Researcher: The surface this nanobody covers on its target, an SRPBCC family protein from Alphaproteobacteria, mixes greasy patches on helices and strands with acidic side chains and glycine-bearing loops. Here are the two chains, each numbered straight through from its first residue.
Target: MTTIQKTVRINADIDSVWAKISDTAGISNLIGFLASSVQNGDTRTCTLDQGGELVEKIISVDPKLKRVMYSITKSPLNMEFHAASMQVNETENGSELVWTVDLLPPESVEHMEPMLAGACADMETTLAS
Starting nanobody: EVQLVESGGGLVQAGGSLRLFCAASGFTVSKARMAWLRQAPGKRREWVALIFRSGRTLYADSVKDRFTISRDNAKNTVSLQMNSLKPEDTAIYFCARIEGLKIDLWGQGTQVTVSS

In silico complex, binder last:
Amino acid sequence: MTTIQKTVRINADIDSVWAKISDTAGISNLIGFLASSVQNGDTRTCTLDQGGELVEKIISVDPKLKRVMYSITKSPLNMEFHAASMQVNETENGSELVWTVDLLPPESVEHMEPMLAGACADMETTLAS
Amino acid sequence: EVQLVESGGGLVQAGGSLRLFCAASGFTVSKARMAWLRQAPGKRREWVALIFRSGRTLYADSVKDRFTISRDNAKNTVSLQMNSLKPEDTAIYFCARIEGLKIDLWGQGTQVTVSS
Repeated sequence: MTTIQKTVRINADIDSVWAKISDTAGISNLIGFLASSVQNGDTRTCTLDQGGELVEKIISVDPKLKRVMYSITKSPLNMEFHAASMQVNETENGSELVWTVDLLPPESVEHMEPMLAGACADMETTLAS
Repeated sequence: EVQLVESGGGLVQAGGSLRLFCAASGFTVSKARMAWLRQAPGKRREWVALIFRSGRTLYADSVKDRFTISRDNAKNTVSLQMNSLKPEDTAIYFCARIEGLKIDLWGQGTQVTVSS
């Protein structure tokens, strides 16, 4: 299986969460292992906290769906394929982020899963108002 | 020469406890993100616990509240305390170093077998 999906419950209203998610250049403010993030057009470059670089293509930012789609184009993992979406939904008591990552080759999963777990734990706090 | 060596595996009854140890050489564990992963027969290797340079810890849902990762900076070791063990915890357990997005160093693994 080459799909990873995480759901983050966020104690904040959907518009506040979407404002942070849709500010794609600001991703390093949300995720602790990202030391910096710079975006030129649809290309986002992040510096990792232990060195190294993550280059991403922002594919869509859809305010009607409240969904961002992006792909990693360069990383230390040297993946064959990566596509990811961040879907913000309203819930009874706040919001949720559904983060779906599809990747190849399958052996990249063991590297990506702990990173996503860390990012989700950070976002539980940083996405809340 | 950089390496990780796990120890402490063995046979234990369900409900029991075990403590795994990971000795690091060639680098300082407190300056790295460290993990425990496990591989059950026929399954993909999966992460179990993380410890960040800051000392912050995270756990997979399947082991949360039962397992505790810690490090001893004086001995340059990482350990995994495993309580309330279940047969589904049976696996080879690996200590690993994460640099950036990649696990770049693995130990040899230590077998944990939980009998019912």
What holds them together at the outset?

Modeller: No bench experiment backs any of this: the structures are computed, and every outcome is a computational prediction, not a measurement. In the modelled complex, the binder's arginines face the target's acids: Arg33 and Arg53 pair with Asp49, Arg45 with Glu110, Arg56 with Asp122. Leu101, in CDR3, sits among the target's Phe33, Leu48, Leu54, Leu77 and Met115. Trp47, Leu50 and Leu58 cover the helical stretch from Glu113 to Ala121. This is the first template.

Researcher: Round 1 is a single swap in CDR1, R33Y. The old Arg33 forms a salt bridge with the target's Asp49 and lies against Met115. What does tyrosine do?

Modeller: It is superior by the score, and it becomes the template. Tyr33 keeps hold of Asp49 through a hydrogen bond, stays against Met115 and adds Phe33 of the target. The likely reason is that an aromatic ring suits this mixed spot, while Arg53 still supplies a positive charge to Asp49.

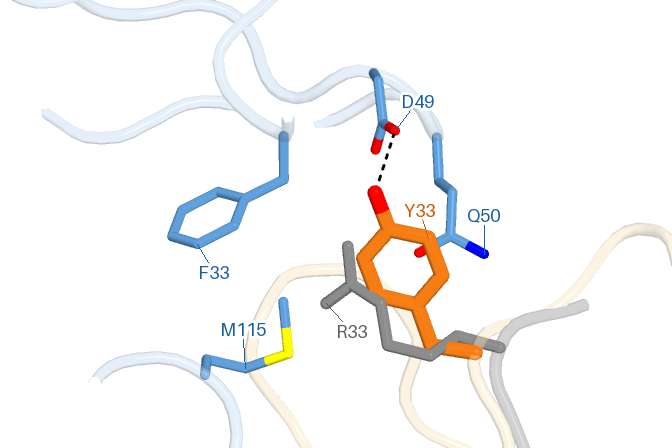
R33Y, with the old side chain in gray, the new one in orange and the target's Phe33, Asp49, Gln50 and Met115 in blue. Dashes in these pictures mark polar contacts in a single prediction; the description keeps to bonds found in a majority of the models.

Researcher: Round 2 joins three swaps, A32Y/F52T/G100Q, in CDR1, CDR2 and CDR3. Ala32 only grazes the target's Gln50, Phe52 brushes Gly118, and Gly100 skims Leu48, Gln50, Gly51 and Pro76. Does the set help?

Modeller: The predicted effect is negative, so the template stays. Gln100 does gain a hydrogen bond to the backbone of Gly51 and touches Gly52 and Pro76. But Thr52 has no steady contact, Tyr32 adds nothing, and the binder's Arg44 loses a salt bridge with Glu113. Those losses may outweigh the gain, though the three swaps can't be separated.

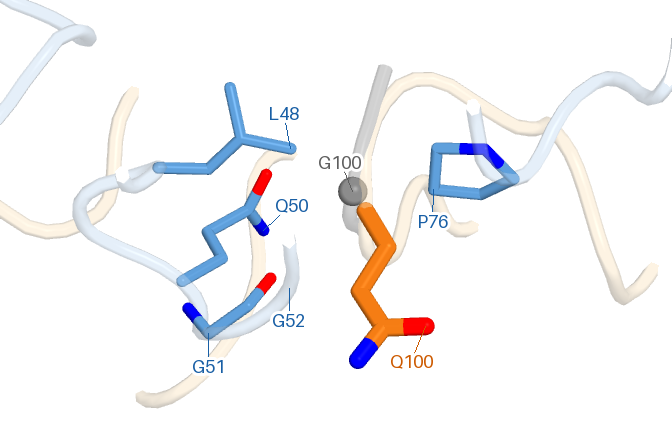
G100Q beside the target's Leu48, Gln50, Gly51, Gly52 and Pro76.

Researcher: Round 3 stays in CDR3 with I98F/E99L/K102I. Ile98 lies on the target's Pro114 and Met115, Glu99 grazes Gln50, and Lys102 rests on Leu77. What follows?

Modeller: By the score it is level with the template, which is kept. Phe98 reaches His111 as well, and Ile102 adds Pro76, while Leu99 still only grazes Gln50. The Arg44 salt bridge with Glu113 disappears again, which perhaps offsets the extra greasy contact.

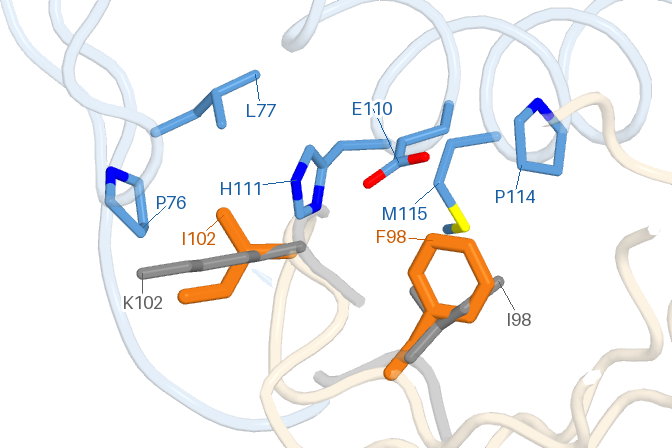
I98F and K102I, with the target's Pro76, Leu77, Glu110, His111, Pro114 and Met115.

Researcher: Round 4 is I98F/E99L/L101I. The first two positions start as before, on Pro114 and Met115 and near Gln50. Leu101 is buried against the target's Phe33, Leu48, Leu54 and Met115. And now?

Modeller: This set is superior by the score and becomes the template. Ile101 keeps Leu48, Leu54 and Met115, trades Phe33 for Pro76 and Leu77, and Phe98 again reaches His111. The backbone of Lys31 also bonds to Gln50. A branched greasy side chain seems to suit this greasy pocket, but the credit belongs to the set.

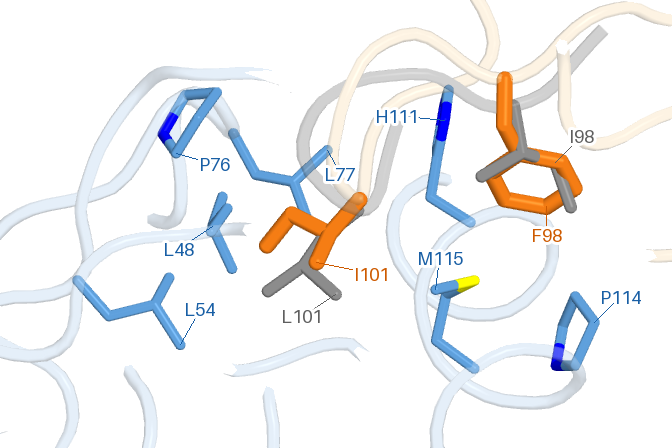
L101I and I98F, facing the target's Leu48, Leu54, Pro76, Leu77, His111, Pro114 and Met115.

Researcher: Round 5 tries A32Y/G100H/I103V. Ala32 and Gly100 make only glancing contact, near Gln50 and the Gly51 loop. Ile103, late in CDR3, lies on the target's His111 and bonds to it through its own backbone. Which way does it go?

Modeller: Neither way: the predicted effect is neutral, and the template stands. His100 bonds to the backbone of Gly51 and touches Pro76, and Val103 keeps both contacts with His111. Against that, Ile101 loses Leu54 and Pro76, so polar gains and greasy losses may cancel.

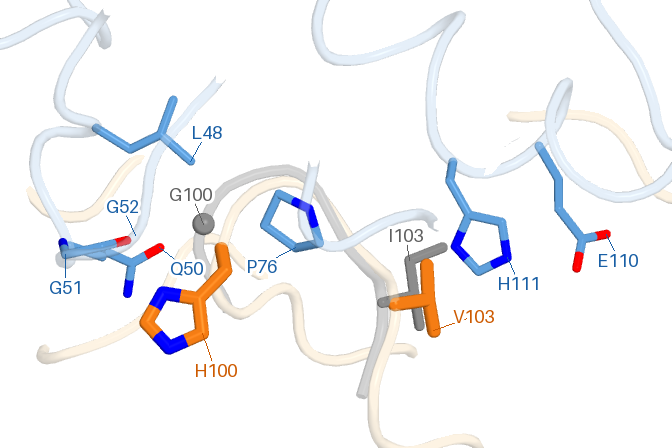
G100H and I103V near the target's Leu48, Gln50, Gly51, Gly52, Pro76, Glu110 and His111.

Researcher: Round 6 is Y33L/L58F/I103F. Tyr33 lies on the target's Phe33 and Met115 and hydrogen-bonds to Asp49. Leu58, in CDR2, covers Ala117 and Gly118, and Ile103 sits on His111. Can larger greasy contacts pay off?

Modeller: The set is far inferior by the score, and the template stays. Phe103 does spread onto Glu110 and Pro114, and Phe58 shifts from Ala117 to Ala121. Leu33, however, cannot hydrogen-bond to Asp49 through its side chain and no longer meets Phe33. That loss is a plausible part of the drop, not a proven one.

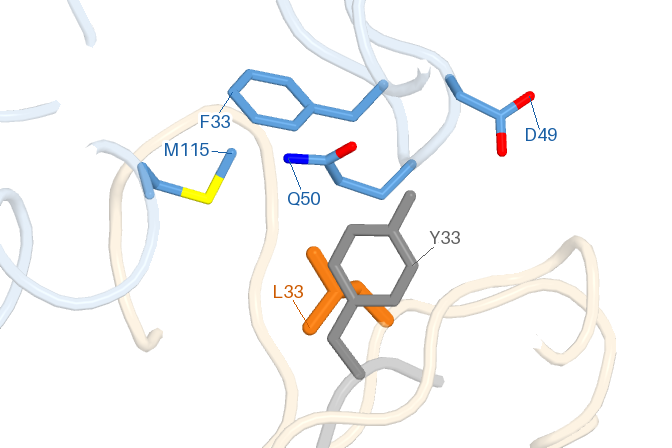
Y33L, with the target's Phe33, Asp49, Gln50 and Met115.

Researcher: Round 7 is R53Y/L58W/F98Y. Arg53, in CDR2, pairs with the target's Asp49 and covers Gln50. Leu58 lies on Ala117 and Gly118, and Phe98 on His111, Pro114 and Met115. What do three aromatics do?

Modeller: The predicted effect is negative, and the template is unchanged. Tyr98 keeps its packing and adds hydrogen bonds to the backbones of Glu110 and His111. Trp58 swaps Ala117 for Ala121. Tyr53 still bonds to Asp49 but carries no positive charge, so the lost salt bridge may be one cost.

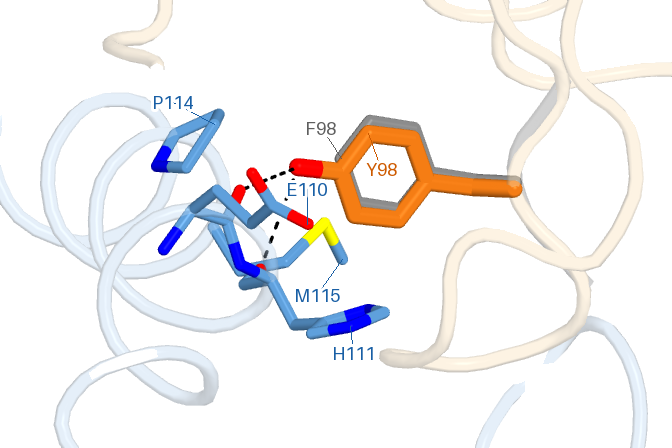
F98Y, with the target's Glu110, His111, Pro114 and Met115.

Researcher: Round 8 combines K31Y/L50F/F98L. Lys31, in CDR1, bonds to the target's Gln50 through its backbone. Leu50, in CDR2, rests on Pro114, and Phe98 covers His111, Pro114 and Met115. Does the template hold?

Modeller: It holds, because this set is far inferior by the score. Tyr31 keeps the backbone bond and Phe50 gains Met115, but Leu98 retains only Met115. The smaller side chain may explain that shrinkage; the contacts alone don't account for so large a fall.

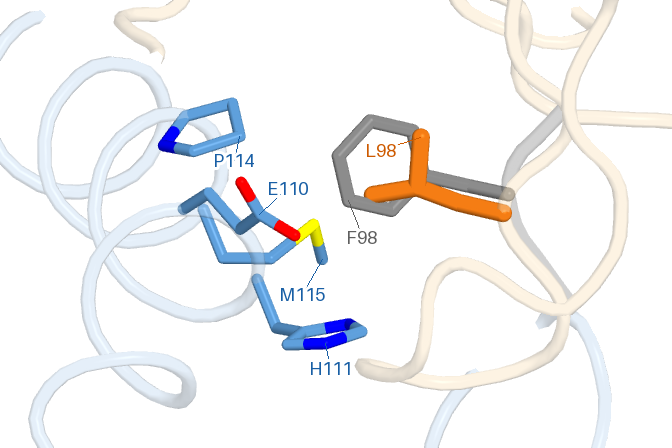
F98L beside the target's Glu110, His111, Pro114 and Met115.

Researcher: Round 9 is F52L/L58V/G100Q. Phe52 grazes the target's Gly118, Leu58 lies on Ala117 and Gly118, and Gly100 merely skims the Gly51 loop. What changes?

Modeller: The predicted effect is positive, and this design is the new template. Leu52 now sits firmly on Gly118, Val58 keeps both its neighbors, and Gln100 bonds to the backbone of Gly51 and covers Pro76. Arg56 moves its salt bridge from Asp122 to Glu124. Compact greasy side chains may suit the small Ala117 and Gly118. Gln100 can't take sole credit, since it also appears in round 2.

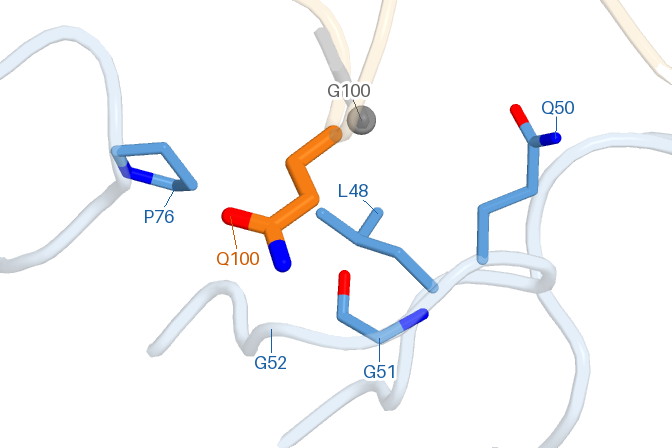
G100Q, with the target's Leu48, Gln50, Gly51, Gly52 and Pro76.

Researcher: Round 10 is A32Y/V58A/Q100I. Ala32 is still on the fringe near Gln50, Val58 covers the target's Ala117 and Gly118, and Gln100 holds the Gly51 backbone and Pro76. Is there room to trim and grease?

Modeller: Not according to the model: the set is far inferior by the score, and the template remains. Ala58 no longer reaches Gly118, probably because it is smaller, and Ile100 still packs but has no polar group to bond to Gly51. Arg56 also loses Glu124. Any of these could contribute.

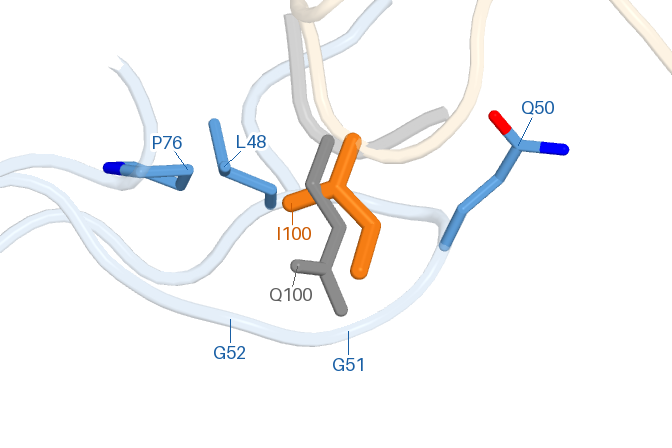
Q100I near the target's Leu48, Gln50, Gly51, Gly52 and Pro76.

Researcher: Round 11 is Y33L/L99D/I101V. Tyr33 touches the target's Phe33, Gln50 and Met115 and bonds to Asp49. Leu99 lies on Gln50, and Ile101 fills the pocket from Phe33 to Met115. How does it fare?

Modeller: The predicted effect is strongly negative, and the template stays. Leu33 again lacks the bond to Asp49, Asp99 has no steady contact, and the smaller Val101 loses Phe33 and Met115. Lost contact in all three places is the likely theme, with no way to divide the blame.

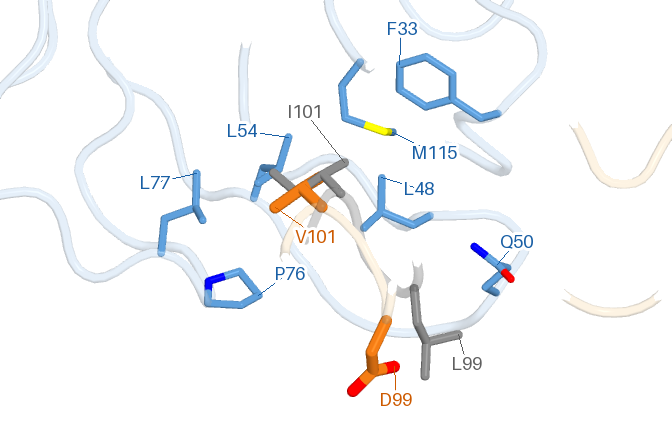
I101V and L99D, with the target's Phe33, Leu48, Gln50, Leu54, Pro76, Leu77 and Met115.

Researcher: Round 12 is L50W/V58H/F98Y. Leu50 rests on the target's Pro114, Val58 on Ala117 and Gly118, and Phe98 on His111, Pro114 and Met115. Do rings and polar groups add anything?

Modeller: They add contacts, yet the set is far inferior by the score, so the template is kept. Trp50 gains Met115, and Tyr98 bonds to the backbone of Glu110. But Tyr98 gives up Met115, His58 drops Ala117, and Tyr33 loses its packing on Phe33 and Asp49. The bulk of Trp50 may disturb its neighbors.

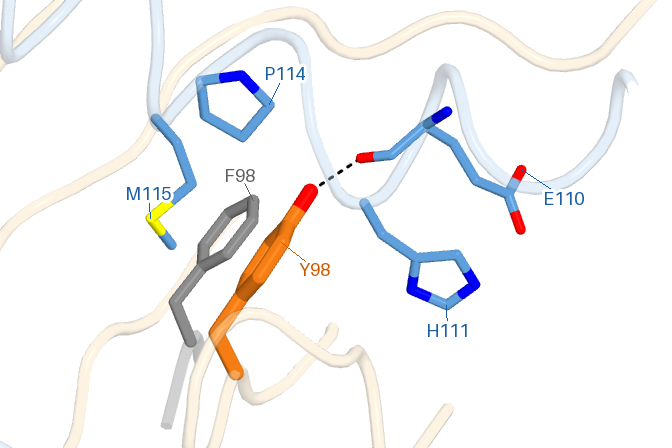
F98Y in its second setting, with the target's Glu110, His111, Pro114 and Met115.

Researcher: Round 13 is L52Y/V58L/Q100R. Leu52 sits on the target's Gly118, Val58 on Ala117 and Gly118, and Gln100 on Gly51 and Pro76, with a bond to the Gly51 backbone. What now?

Modeller: Inferior by the score; the template does not move. Arg100 keeps the Gly51 bond and adds Gln50, but Tyr52 only skims Gly118 and Leu58 loses it. Tyr33 also slips off Phe33 and Met115. The larger side chains in CDR2 may fit less well here.

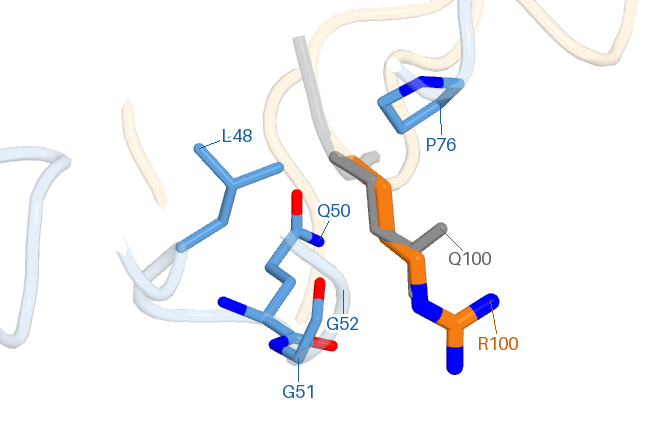
Q100R beside the target's Leu48, Gln50, Gly51, Gly52 and Pro76.

Researcher: Round 14 is a lone swap, F98T. Phe98 lies across the target's His111, Pro114 and Met115. How much does that ring matter?

Modeller: Very little, it seems: the predicted effect is neutral, and the template stays. Thr98 keeps only Met115, and Ile103 loses Glu110. The ring's extra packing apparently adds little in this setting.

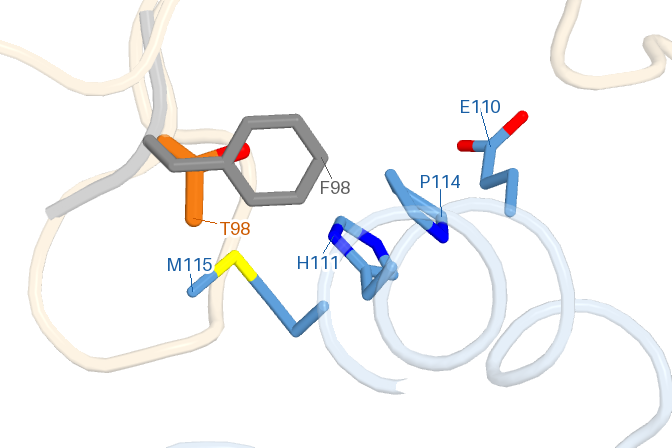
F98T, with the target's Glu110, His111, Pro114 and Met115.

Researcher: Round 15 is also a lone swap, K102I. Lys102 rests on the target's Leu77 at the end of the greasy pocket. Is a greasy side chain preferable?

Modeller: The score shows no real difference, so the template stays. Ile102 gains Pro76, but Ile101 loses Leu77 and Ile103 loses Glu110. The trade probably comes out even.

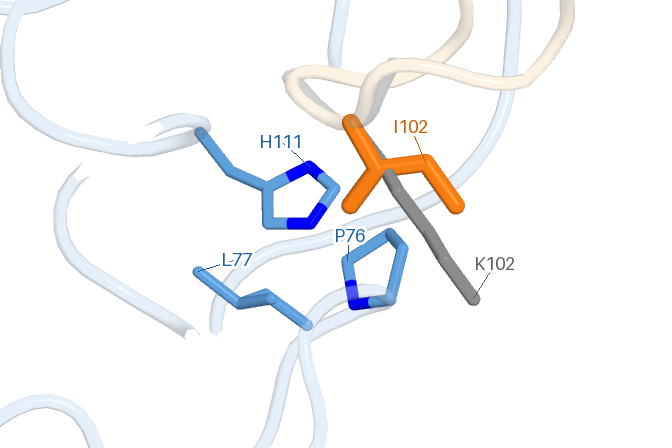
K102I, with the target's Pro76, Leu77 and His111.

Researcher: Round 16 is L52F/V58I/I103R. Leu52 sits on the target's Gly118, Val58 on Ala117 and Gly118, and Ile103 on Glu110 and His111. Does a new charge help?

Modeller: The predicted effect is strongly negative, and the template stands. Arg103 does form a salt bridge with Glu110, and Phe52 keeps Gly118. Ile58 loses Gly118, though, and the backbone bond from Lys31 to Gln50 goes. These contacts don't explain the size of the fall.

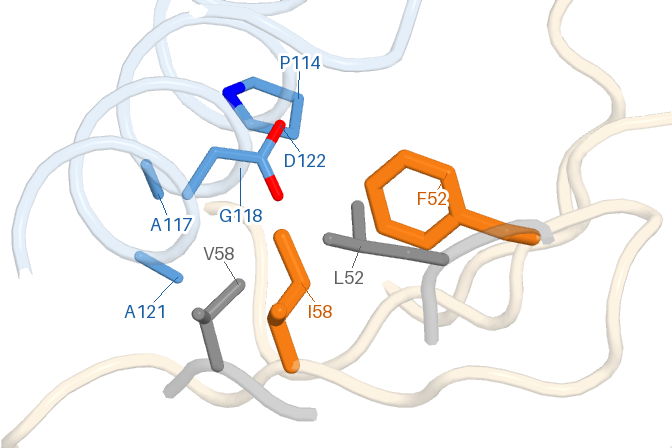
V58I and L52F, with the target's Pro114, Ala117, Gly118, Ala121 and Asp122.

Researcher: So which design finishes on top?

Modeller: The template from round 9, which is far superior to the start by the score. It carries R33Y/F52L/L58V/I98F/E99L/G100Q/L101I.
Final nanobody: EVQLVESGGGLVQAGGSLRLFCAASGFTVSKAYMAWLRQAPGKRREWVALILRSGRTVYADSVKDRFTISRDNAKNTVSLQMNSLKPEDTAIYFCARFLQIKIDLWGQGTQVTVSS

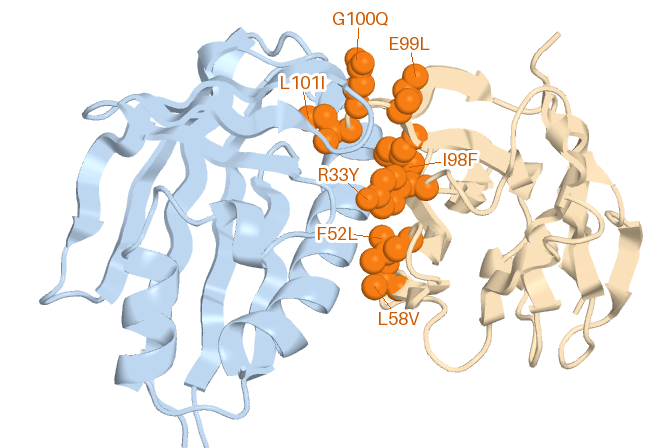
The whole final complex, with the target in pale blue, the binder in pale orange and the side chains that differ from the start as orange spheres.

Researcher: What does this target want from a binder?

Modeller: The predictions favor tyrosine at 33, the clearest lesson because R33Y is tested alone: it packs and also bonds to Asp49. Leucine there appears only in far inferior sets. Keep Arg53 for Asp49, and Arg45 and Arg56 for the acids on the helices, although the last two are never varied.

At 101, they favor a greasy side chain that fills the pocket around Leu48, Leu54 and Met115; isoleucine arrives in a superior set, and the smaller valine in a far inferior one. Near Ala117 and Gly118, leucine at 52 and valine at 58 do best together, and every later change there belongs to a losing set. Leu50 is best left alone, since phenylalanine and tryptophan both come with large drops.

At 100, a polar side chain that can reach the Gly51 backbone looks sensible, but glutamine sits in both a losing and a winning set, histidine's set is neutral and arginine's is inferior. At 103, valine's set is neutral, while those with phenylalanine or arginine fall far. Positions 98 and 102 look tolerant: threonine and isoleucine, each tested alone, make no real difference. Avoid giving up the Asp49 contacts or adding bulk against the small helix residues, and don't count on one new bond or salt bridge to make up for a poorer fit elsewhere. Most of these swaps come in groups, so single swaps are the best way to test this advice.